# Mutating a nanobody against ribosomal protein bS20

The surface covered by this nanobody (VHH) is a helical face of small ribosomal subunit protein bS20 from *Aliarcobacter butzleri*. It is rich in positively charged side chains, interspersed with leucines, small polar residues and a glutamate.

Target sequence: MANHKSCEKRARQTVVKTERNRFYKTRIKNVTKSVLSAVELADKEKAVEAMKAANQYFHHCVSKGILKKGTASRKVSRLQLKVNAI

Starting nanobody: QVQLQESGGGLVQPGGSLRLSCAASGSIFGIKGVGWYRQDPGKGRELVALIFDDGDTVYAGSVKGRFTISRDNAKNTVYLEMSSLKPEDTAVYYCNAKRDSGLYEYEDFWGQGTQVTVSS

In silico complex, binder last:
């Protein structure tokens, strides 16, 4: 049996990372839904506002290590294309 | 893969009501949104109403207060209750399902459409 304290510390750190990741994923969902909803309504003003917020949040997630830069860039690009097509 | 069957369309007088149904079958795992779109000939489809798996709803401004979208998860069916119908609501109505393929990248699936005609 390895160090018991070391195993407990790793378990606590895993739980904290899991809860933190869930928090960011929920917000990624919400900013993406806001863009999608505005695009589906063909509401350019709301779509531009929602896209600005989504772009800021994706960059925040990159800085926090939640998203890789390439993943965030592709998602921003795909969402921006939808906004531009309104 | 996802099969959507619309029903409930028809001819109705102005001020009348209709209830559209969309039954989903097949590979429905991962469906996070279901909605109704409508289309006039020669035009693109426009959103009418959308309901997400968390219960959030979106309505086009032209139908707010007149149309209600709802979901029966036990039957895998989404309804559009349409009231105070106007001639301008005349269109083919399409059911749409949105599946999340990762990080809320939605893939769209479409039904065959059902005609709604509002005419005196």

Residues are numbered sequentially along each chain, without an antibody numbering scheme. All structures and effects on binding described here are a prediction model's judgements of the interface, not measurements. Each step mutates the reference, the best design so far, and is compared with it.

## 1. Positions 52 and 103

The nanobody receives tryptophan in place of Phe52 in CDR2 and glutamine in place of Leu103 in CDR3. Phe52 rests against target Lys33 and Leu36, while Leu103 touches target Leu67 and makes a backbone hydrogen bond to Lys75.

By the model, this variant is more likely to bind, and it becomes the reference. Trp52 keeps both contacts and adds a hydrogen bond to target Ser37, which a phenyl ring cannot make. Gln103 lies against target Arg78, and nanobody Tyr104 shifts from Lys29 toward Leu36 and Lys75. Either mutation could be responsible for the gain.

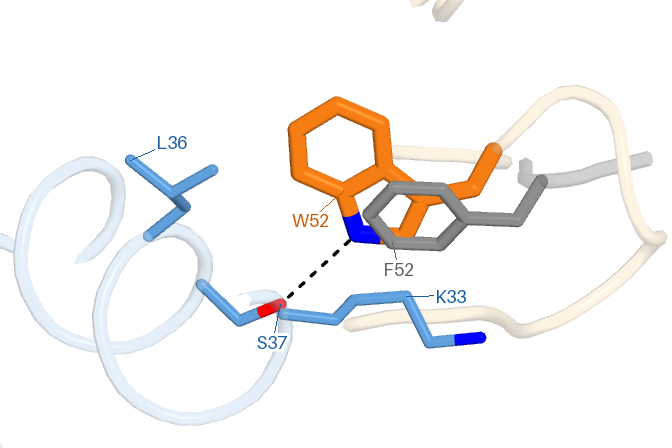
Tryptophan in place of Phe52 beside target Lys33, Leu36 and Ser37, with the old side chain gray, the new one orange and target residues blue. The close-ups each come from a single predicted structure, whose polar contacts are dashed; the text goes by what most predictions agree on, which may be fewer bonds.

## 2. Positions 58 and 98

This step puts tyrosine in place of Val58 in CDR2 and histidine in place of Lys98 in CDR3. The valine contacts target Ser37 and Leu41, and the lysine forms a salt bridge with target Glu40.

The model rates binding far less likely and cannot place the variant reliably. Tyrosine may crowd the helix, and histidine, shorter and mostly neutral, is a poor substitute in a salt bridge, but the two effects cannot be separated.

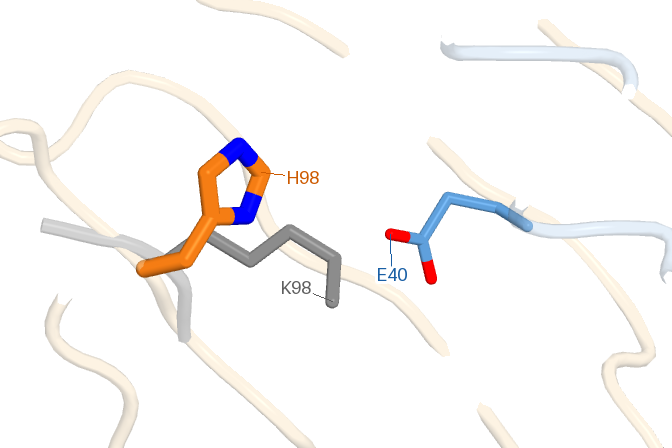
Histidine in place of Lys98 near target Glu40, with the variant overlaid on the reference pose.

## 3. Position 104

Isoleucine is tried in place of Tyr104, a CDR3 residue that lies against target Thr32, Leu36, Lys75 and Leu79 and hydrogen-bonds to Lys82 through its backbone.

The variant is less likely to bind, by the model. Ile104 touches Thr32, Lys75, Arg78 and Leu79 but loses Leu36 and the backbone bond, and nanobody Glu105 moves its salt bridge from Lys82 to Arg78. A short, branched side chain probably cannot span the two helices as the ring does.

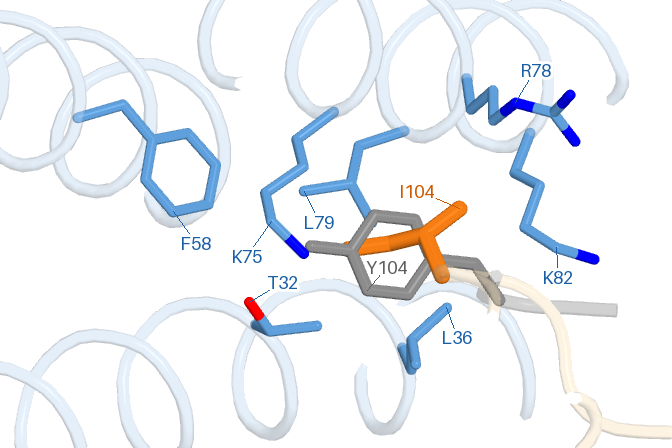
Isoleucine in place of Tyr104 among target Thr32, Leu36, Lys75, Arg78, Leu79 and Lys82.

## 4. Position 58

Here the only mutation is methionine in place of Val58, the nanobody residue against target Ser37 and Leu41.

Binding becomes much less likely in the model, and no dependable complex emerges. Methionine is also hydrophobic, so its greater length and flexibility are the likelier problem.

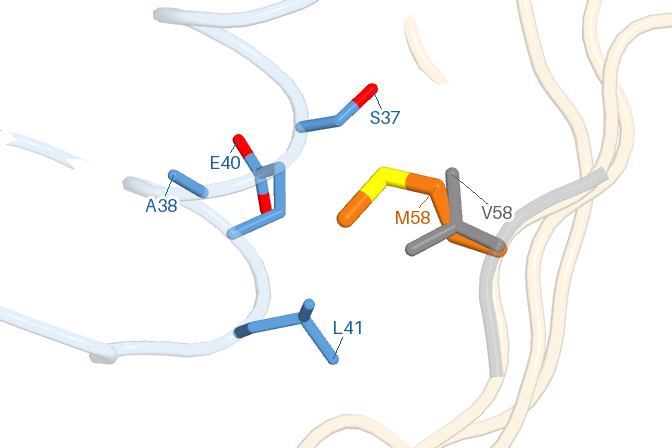
Methionine in place of Val58 near target Ser37, Ala38, Glu40 and Leu41, superimposed on the reference pose.

## 5. Position 52

The nanobody takes leucine in place of Trp52, which covers target Lys33 and Leu36 and hydrogen-bonds to Ser37.

The model finds this design far less likely to bind and leaves its position uncertain. Leucine has neither a broad flat face nor a hydrogen-bond donor in its side chain, and the loss of the ring plausibly removes an anchor.

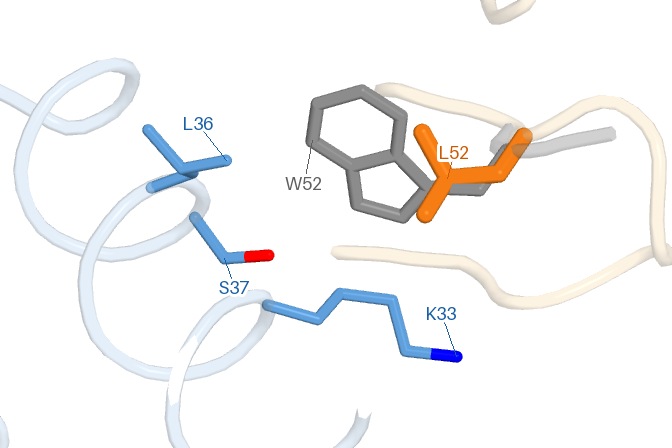
Leucine in place of Trp52, laid onto the reference pose beside target Lys33, Leu36 and Ser37.

## 6. Positions 52 and 105

Phenylalanine returns in place of Trp52, together with leucine in place of Glu105 in CDR3. The tryptophan contacts target Lys33, Leu36 and Ser37, and the glutamate pairs with target Lys82.

Predicted binding is less likely. Phe52 retains only Lys33, and Leu105 leans on Arg78. Nanobody Asp53 gains a salt bridge to Lys29, but Tyr104 loses Leu36, Leu79 and its backbone bond to Lys82. The smaller ring may seat the nanobody less well, although the second mutation could also contribute.

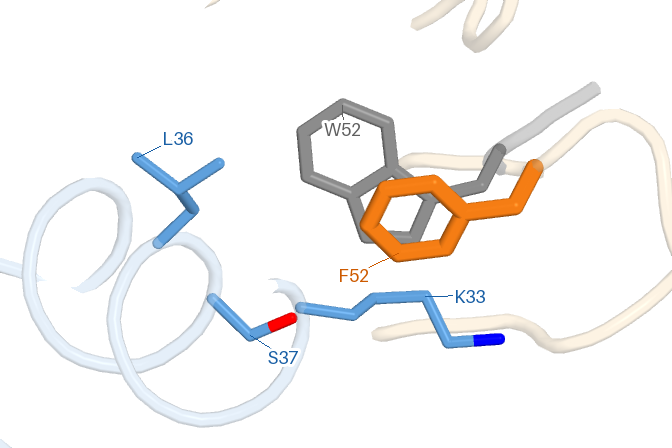
Phenylalanine in place of Trp52 next to target Lys33, Leu36 and Ser37.

## 7. Positions 52 and 58

Leucine in place of Trp52 is combined with asparagine in place of Val58. Between them, the old CDR2 residues cover target Lys33, Leu36, Ser37 and Leu41.

By the model, the pair is far less likely to bind, with no credible arrangement on the target. Leu52 alone has this effect in step 5, so little can be said of the asparagine except that it offers no rescue.

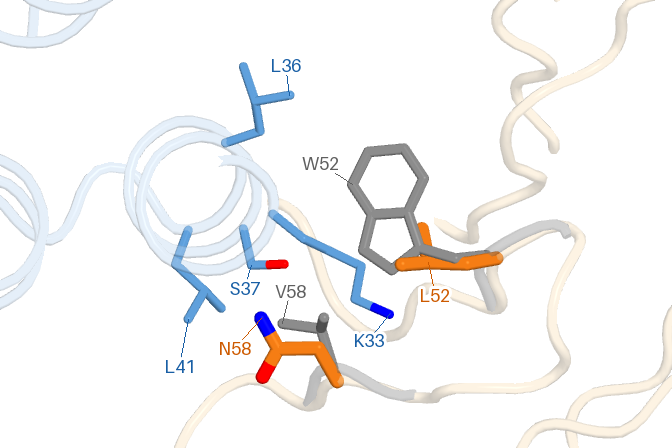
Leucine in place of Trp52 and asparagine in place of Val58, overlaid on the reference pose with target Lys33, Leu36, Ser37 and Leu41.

## 8. Position 106

Phenylalanine in place of Tyr106 removes the hydroxyl from a CDR3 ring that sits against target Leu36.

The model judges the variant more likely to bind, and it is carried forward as the reference, with Trp52, Gln103 and Phe106. The ring still meets Leu36, so this contact does not explain the gain. A less polar side chain may simply suit the leucine better.

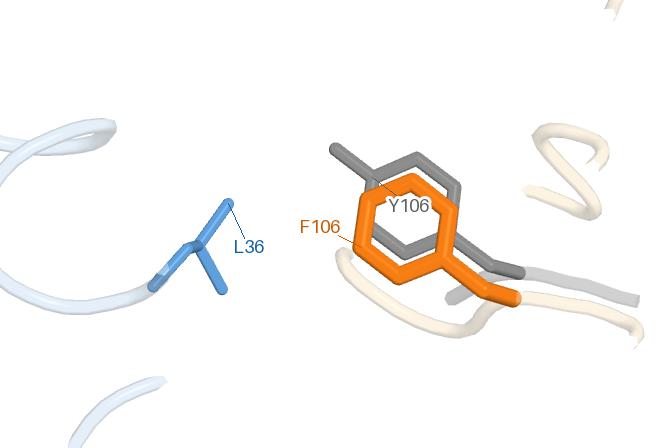
Phenylalanine in place of Tyr106 against target Leu36.

## 9. Positions 58 and 104

The nanobody is given leucine in place of both Val58 and Tyr104. Val58 touches target Ser37 and Leu41. In the current reference, Tyr104 contacts target Thr32, Leu36, Lys75, Arg78, Leu79 and Lys82, with a hydrogen bond to Lys75 and a backbone bond to Lys82.

This design is less likely to bind, according to the model. Leu58 keeps only Ser37, Leu104 keeps Lys75, Leu79 and the backbone bond, and Trp52 loses Leu36. The fit appears to loosen at both sites.

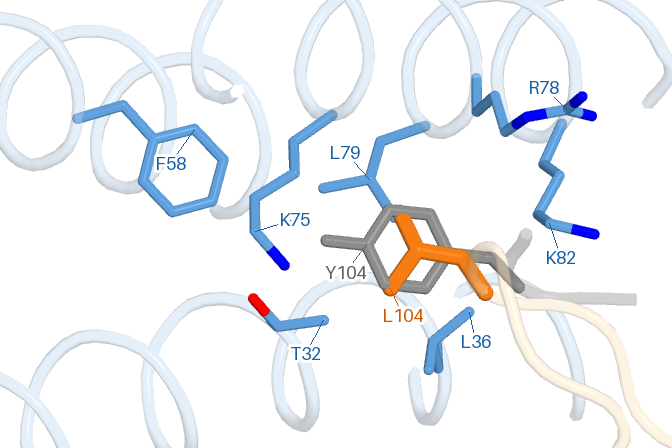
Leucine in place of Tyr104, surrounded by target Thr32, Leu36, Lys75, Arg78, Leu79 and Lys82.

## 10. Positions 54 and 104

This step introduces isoleucine in place of Asp54 and arginine in place of Tyr104. The CDR2 aspartate forms salt bridges with target Lys29 and Lys33, and the tyrosine lies between the helices near Lys75, Arg78 and Lys82.

The modelled likelihood of binding falls sharply, and no trustworthy structure results. Both mutations make the nanobody more positive opposite basic residues, so lost attraction, new repulsion or both may be at work.

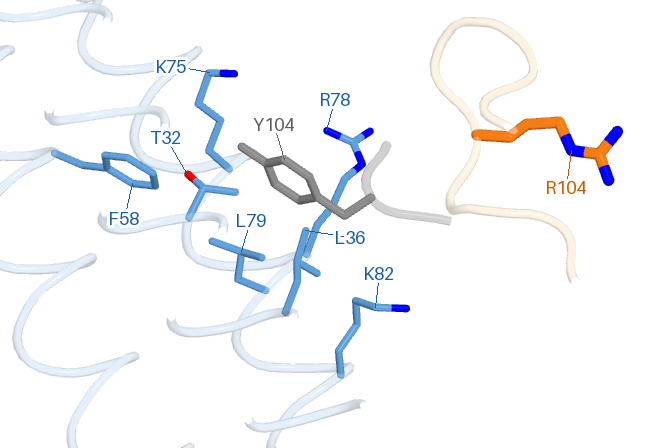
Arginine in place of Tyr104, superimposed on the reference pose near target Leu36, Lys75, Arg78 and Lys82.

## 11. Positions 59 and 105

The mutations are asparagine in place of Tyr59, a CDR2 residue that grazes target Leu41, and glutamine in place of Glu105, the partner of target Lys82.

The model finds the variant about as likely to bind, and the reference stands. Asn59 remains marginal, and Gln105 only brushes Lys82. Unless the mutations offset each other, that salt bridge seems to contribute little.

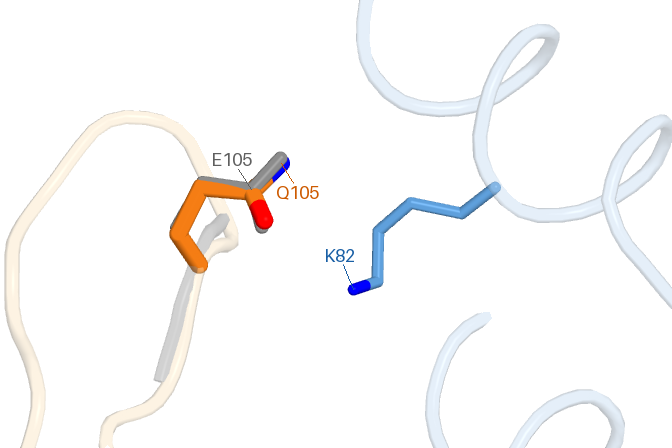
Glutamine in place of Glu105 near target Lys82.

## 12. Position 103

The original leucine is restored in place of Gln103, which lies along target Arg78 and hydrogen-bonds to it.

By the model, the reversion makes binding less likely. Leu103 regains its backbone bond to Lys75, and Glu105 pairs with that lysine. Tyr104 moves toward Lys29 and no longer packs against Lys75 or Leu79, although its backbone bonds to Lys75, while Val58 loses Ser37. This isolates a benefit of glutamine, which probably holds CDR3 in position through Arg78.

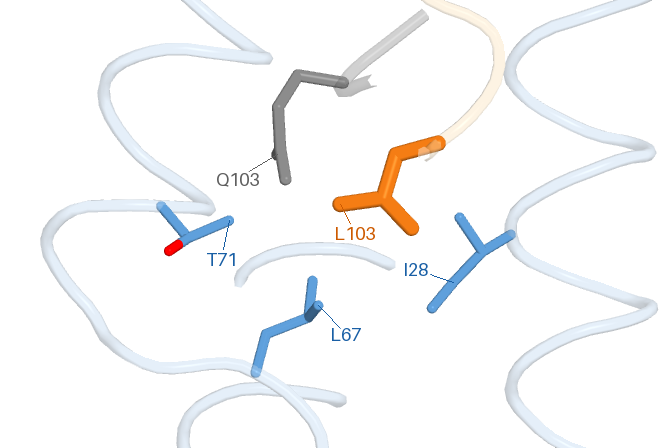
Leucine in place of Gln103 near target Ile28, Leu67 and Thr71, with the previous nanobody laid onto the new pose.

## 13. Positions 52 and 105

Serine in place of Trp52 accompanies glutamine in place of Glu105. The old nanobody residues engage target Lys33, Leu36 and Ser37, and target Lys82, respectively.

Binding is far less likely by the model, which settles on no convincing complex. Because Gln105 is tolerated in step 11, suspicion falls on serine, which can hydrogen-bond but cannot replace the ring's surface.

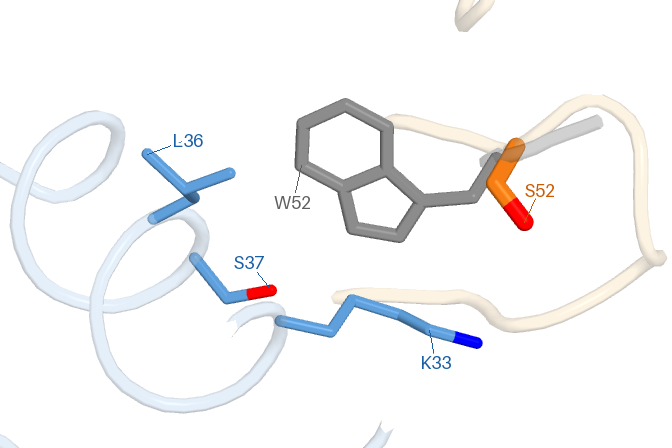
Serine in place of Trp52, overlaid on the reference pose by target Lys33, Leu36 and Ser37.

## 14. Positions 52 and 103

Leucine in place of Trp52 is now paired with proline in place of Gln103. The tryptophan sits on target Lys33, Leu36 and Ser37, and the glutamine on target Arg78.

The model considers the variant much less likely to bind and cannot locate it with confidence. Proline may constrain CDR3, but the leucine could account for the whole loss, as in step 5.

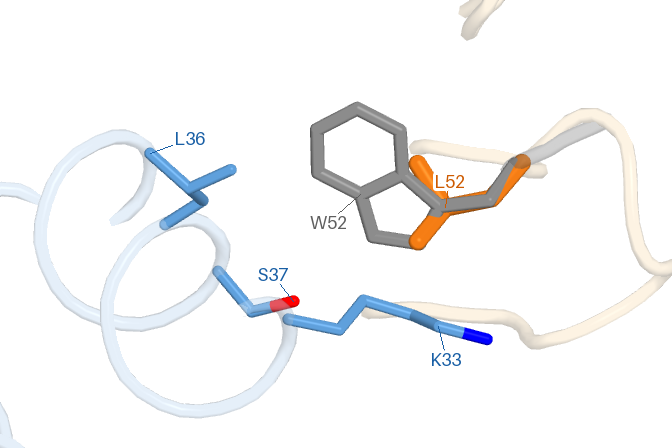
Leucine in place of Trp52 with target Lys33, Leu36 and Ser37, superimposed on the reference pose.

## 15. Position 58

Leucine in place of Val58, the residue facing target Ser37 and Leu41, is tested alone.

The resulting nanobody is predicted to be less likely to bind. Leu58 preserves both contacts, yet Trp52 loses target Leu36, as in step 9. The extra bulk may nudge CDR2 out of position, consistent with the greater losses in the methionine and tyrosine variants.

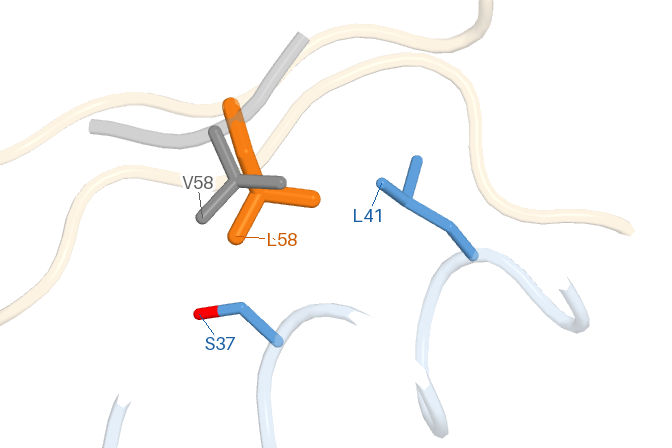
Leucine in place of Val58 against target Ser37 and Leu41.

## 16. Position 98

The nanobody receives leucine in place of Lys98, which lies against target Glu40 and forms a salt bridge with it.

In the model, binding becomes far less likely and the placement is unreliable. Leucine leaves the glutamate without its positive partner, an explanation that also fits the histidine variant of step 2.

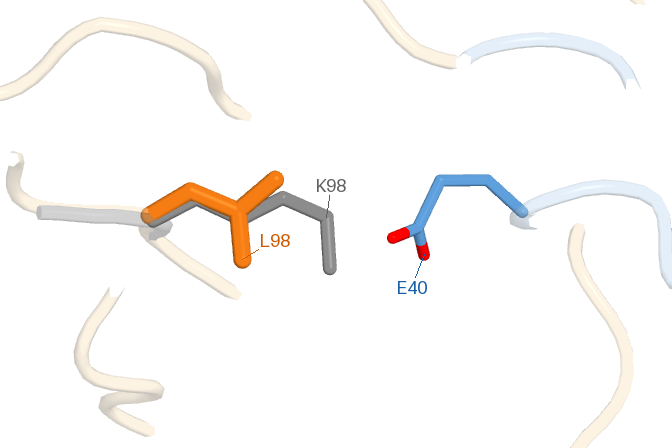
Leucine in place of Lys98 near target Glu40, laid onto the reference pose.

## 17. Positions 54 and 104

This variant has glutamate in place of Asp54 and methionine in place of Tyr104. The aspartate pairs with target Lys29 and Lys33, and the tyrosine reaches from Thr32 and Leu36 across to Lys75 and Lys82.

It is less likely to bind, by the model. Glu54 keeps both salt bridges, whereas Met104 touches Thr32, Lys75, Arg78 and Leu79 but loses Leu36, Lys82 and the hydrogen bonds. Methionine is the likelier cause, though it is not tested alone.

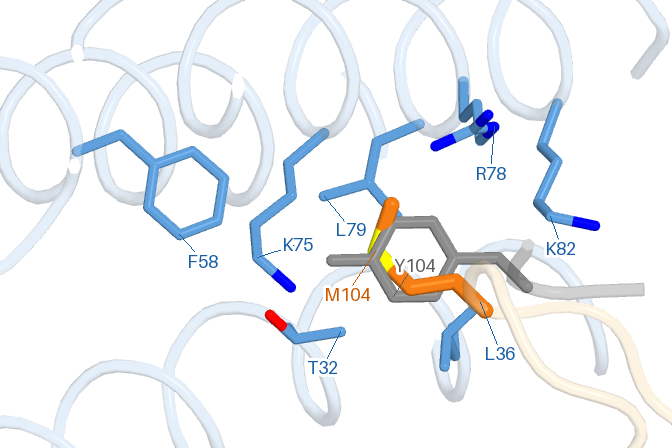
Methionine in place of Tyr104 amid target Thr32, Leu36, Lys75, Arg78, Leu79 and Lys82.

## 18. Position 50

Isoleucine is put in place of Leu50, a CDR2 residue in only glancing contact with target Glu40.

The model rates this variant far less likely to bind and yields no reliable complex. So faint a contact does not explain the result; branching closer to the backbone may disturb neighbouring nanobody side chains.

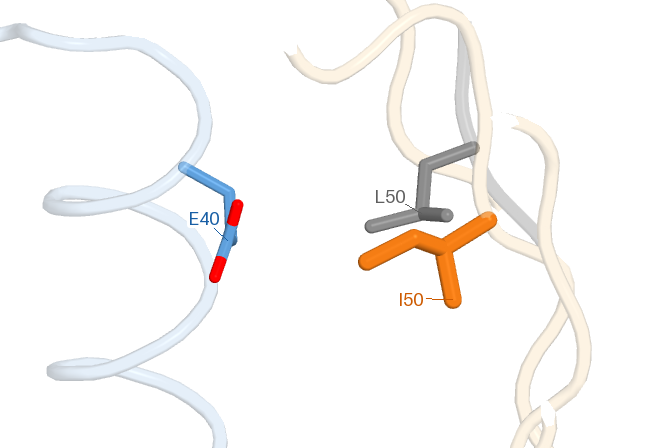
Isoleucine in place of Leu50 near target Glu40, overlaid on the reference pose.

## 19. Position 59

This step tries leucine in place of Tyr59, which lies at the fringe of the interface by target Leu41.

The modelled likelihood of binding is essentially unchanged, and the reference is retained. Leu59 is just as peripheral, which, with step 11, suggests that this side chain matters little.

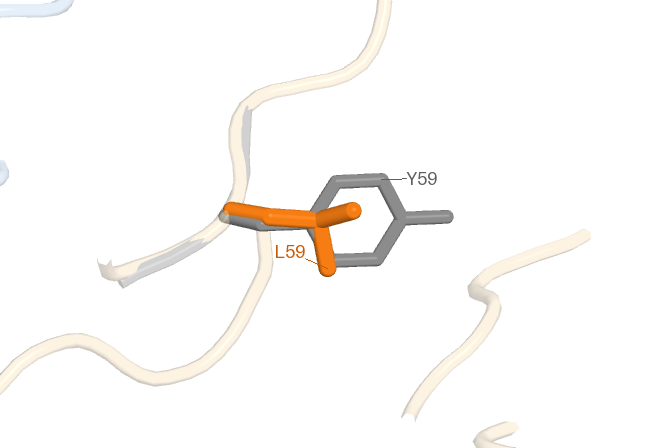
Leucine in place of Tyr59, with no target residue close enough to be drawn.

## What the target asks of a binder

The best design is the reference from step 8, which differs from the start by Trp52, Gln103 and Phe106. The model finds it more likely to bind than the starting nanobody, with moderate confidence in the interface.

Final nanobody: QVQLQESGGGLVQPGGSLRLSCAASGSIFGIKGVGWYRQDPGKGRELVALIWDDGDTVYAGSVKGRFTISRDNAKNTVYLEMSSLKPEDTAVYYCNAKRDSGQYEFEDFWGQGTQVTVSS

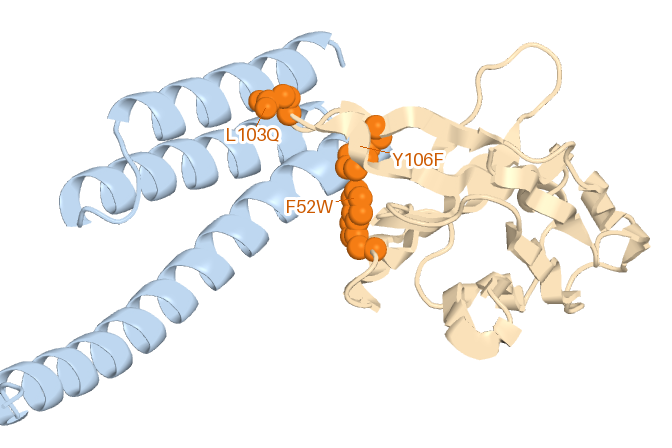
The whole final complex, with the target pale blue, the nanobody pale orange and the side chains that differ from the start as orange spheres.

The predictions favor aromatic rings around target Leu36: tryptophan at nanobody position 52, which also bonds to Ser37, tyrosine at 104 spanning the helices, and phenylalanine at 106. They also favor glutamine at 103 against Arg78, a compact valine at 58 against Ser37 and Leu41, and leucine at 50.

Among the charges, the predictions favor lysine at 98 opposite target Glu40, which framework Tyr37 and Leu47 also contact. Nanobody Asp54 pairs with Lys29 and Lys33, and Asp56 with Lys33, although neither is mutated alone. Position 59 appears permissive, and 105 seems to accept glutamine.

The changes to avoid, by the model, are non-aromatic residues at 52 or 104, larger ones at 58, isoleucine at 50, loss of the positive charge at 98 and, more tentatively, added positive charge facing the target's lysines and arginine.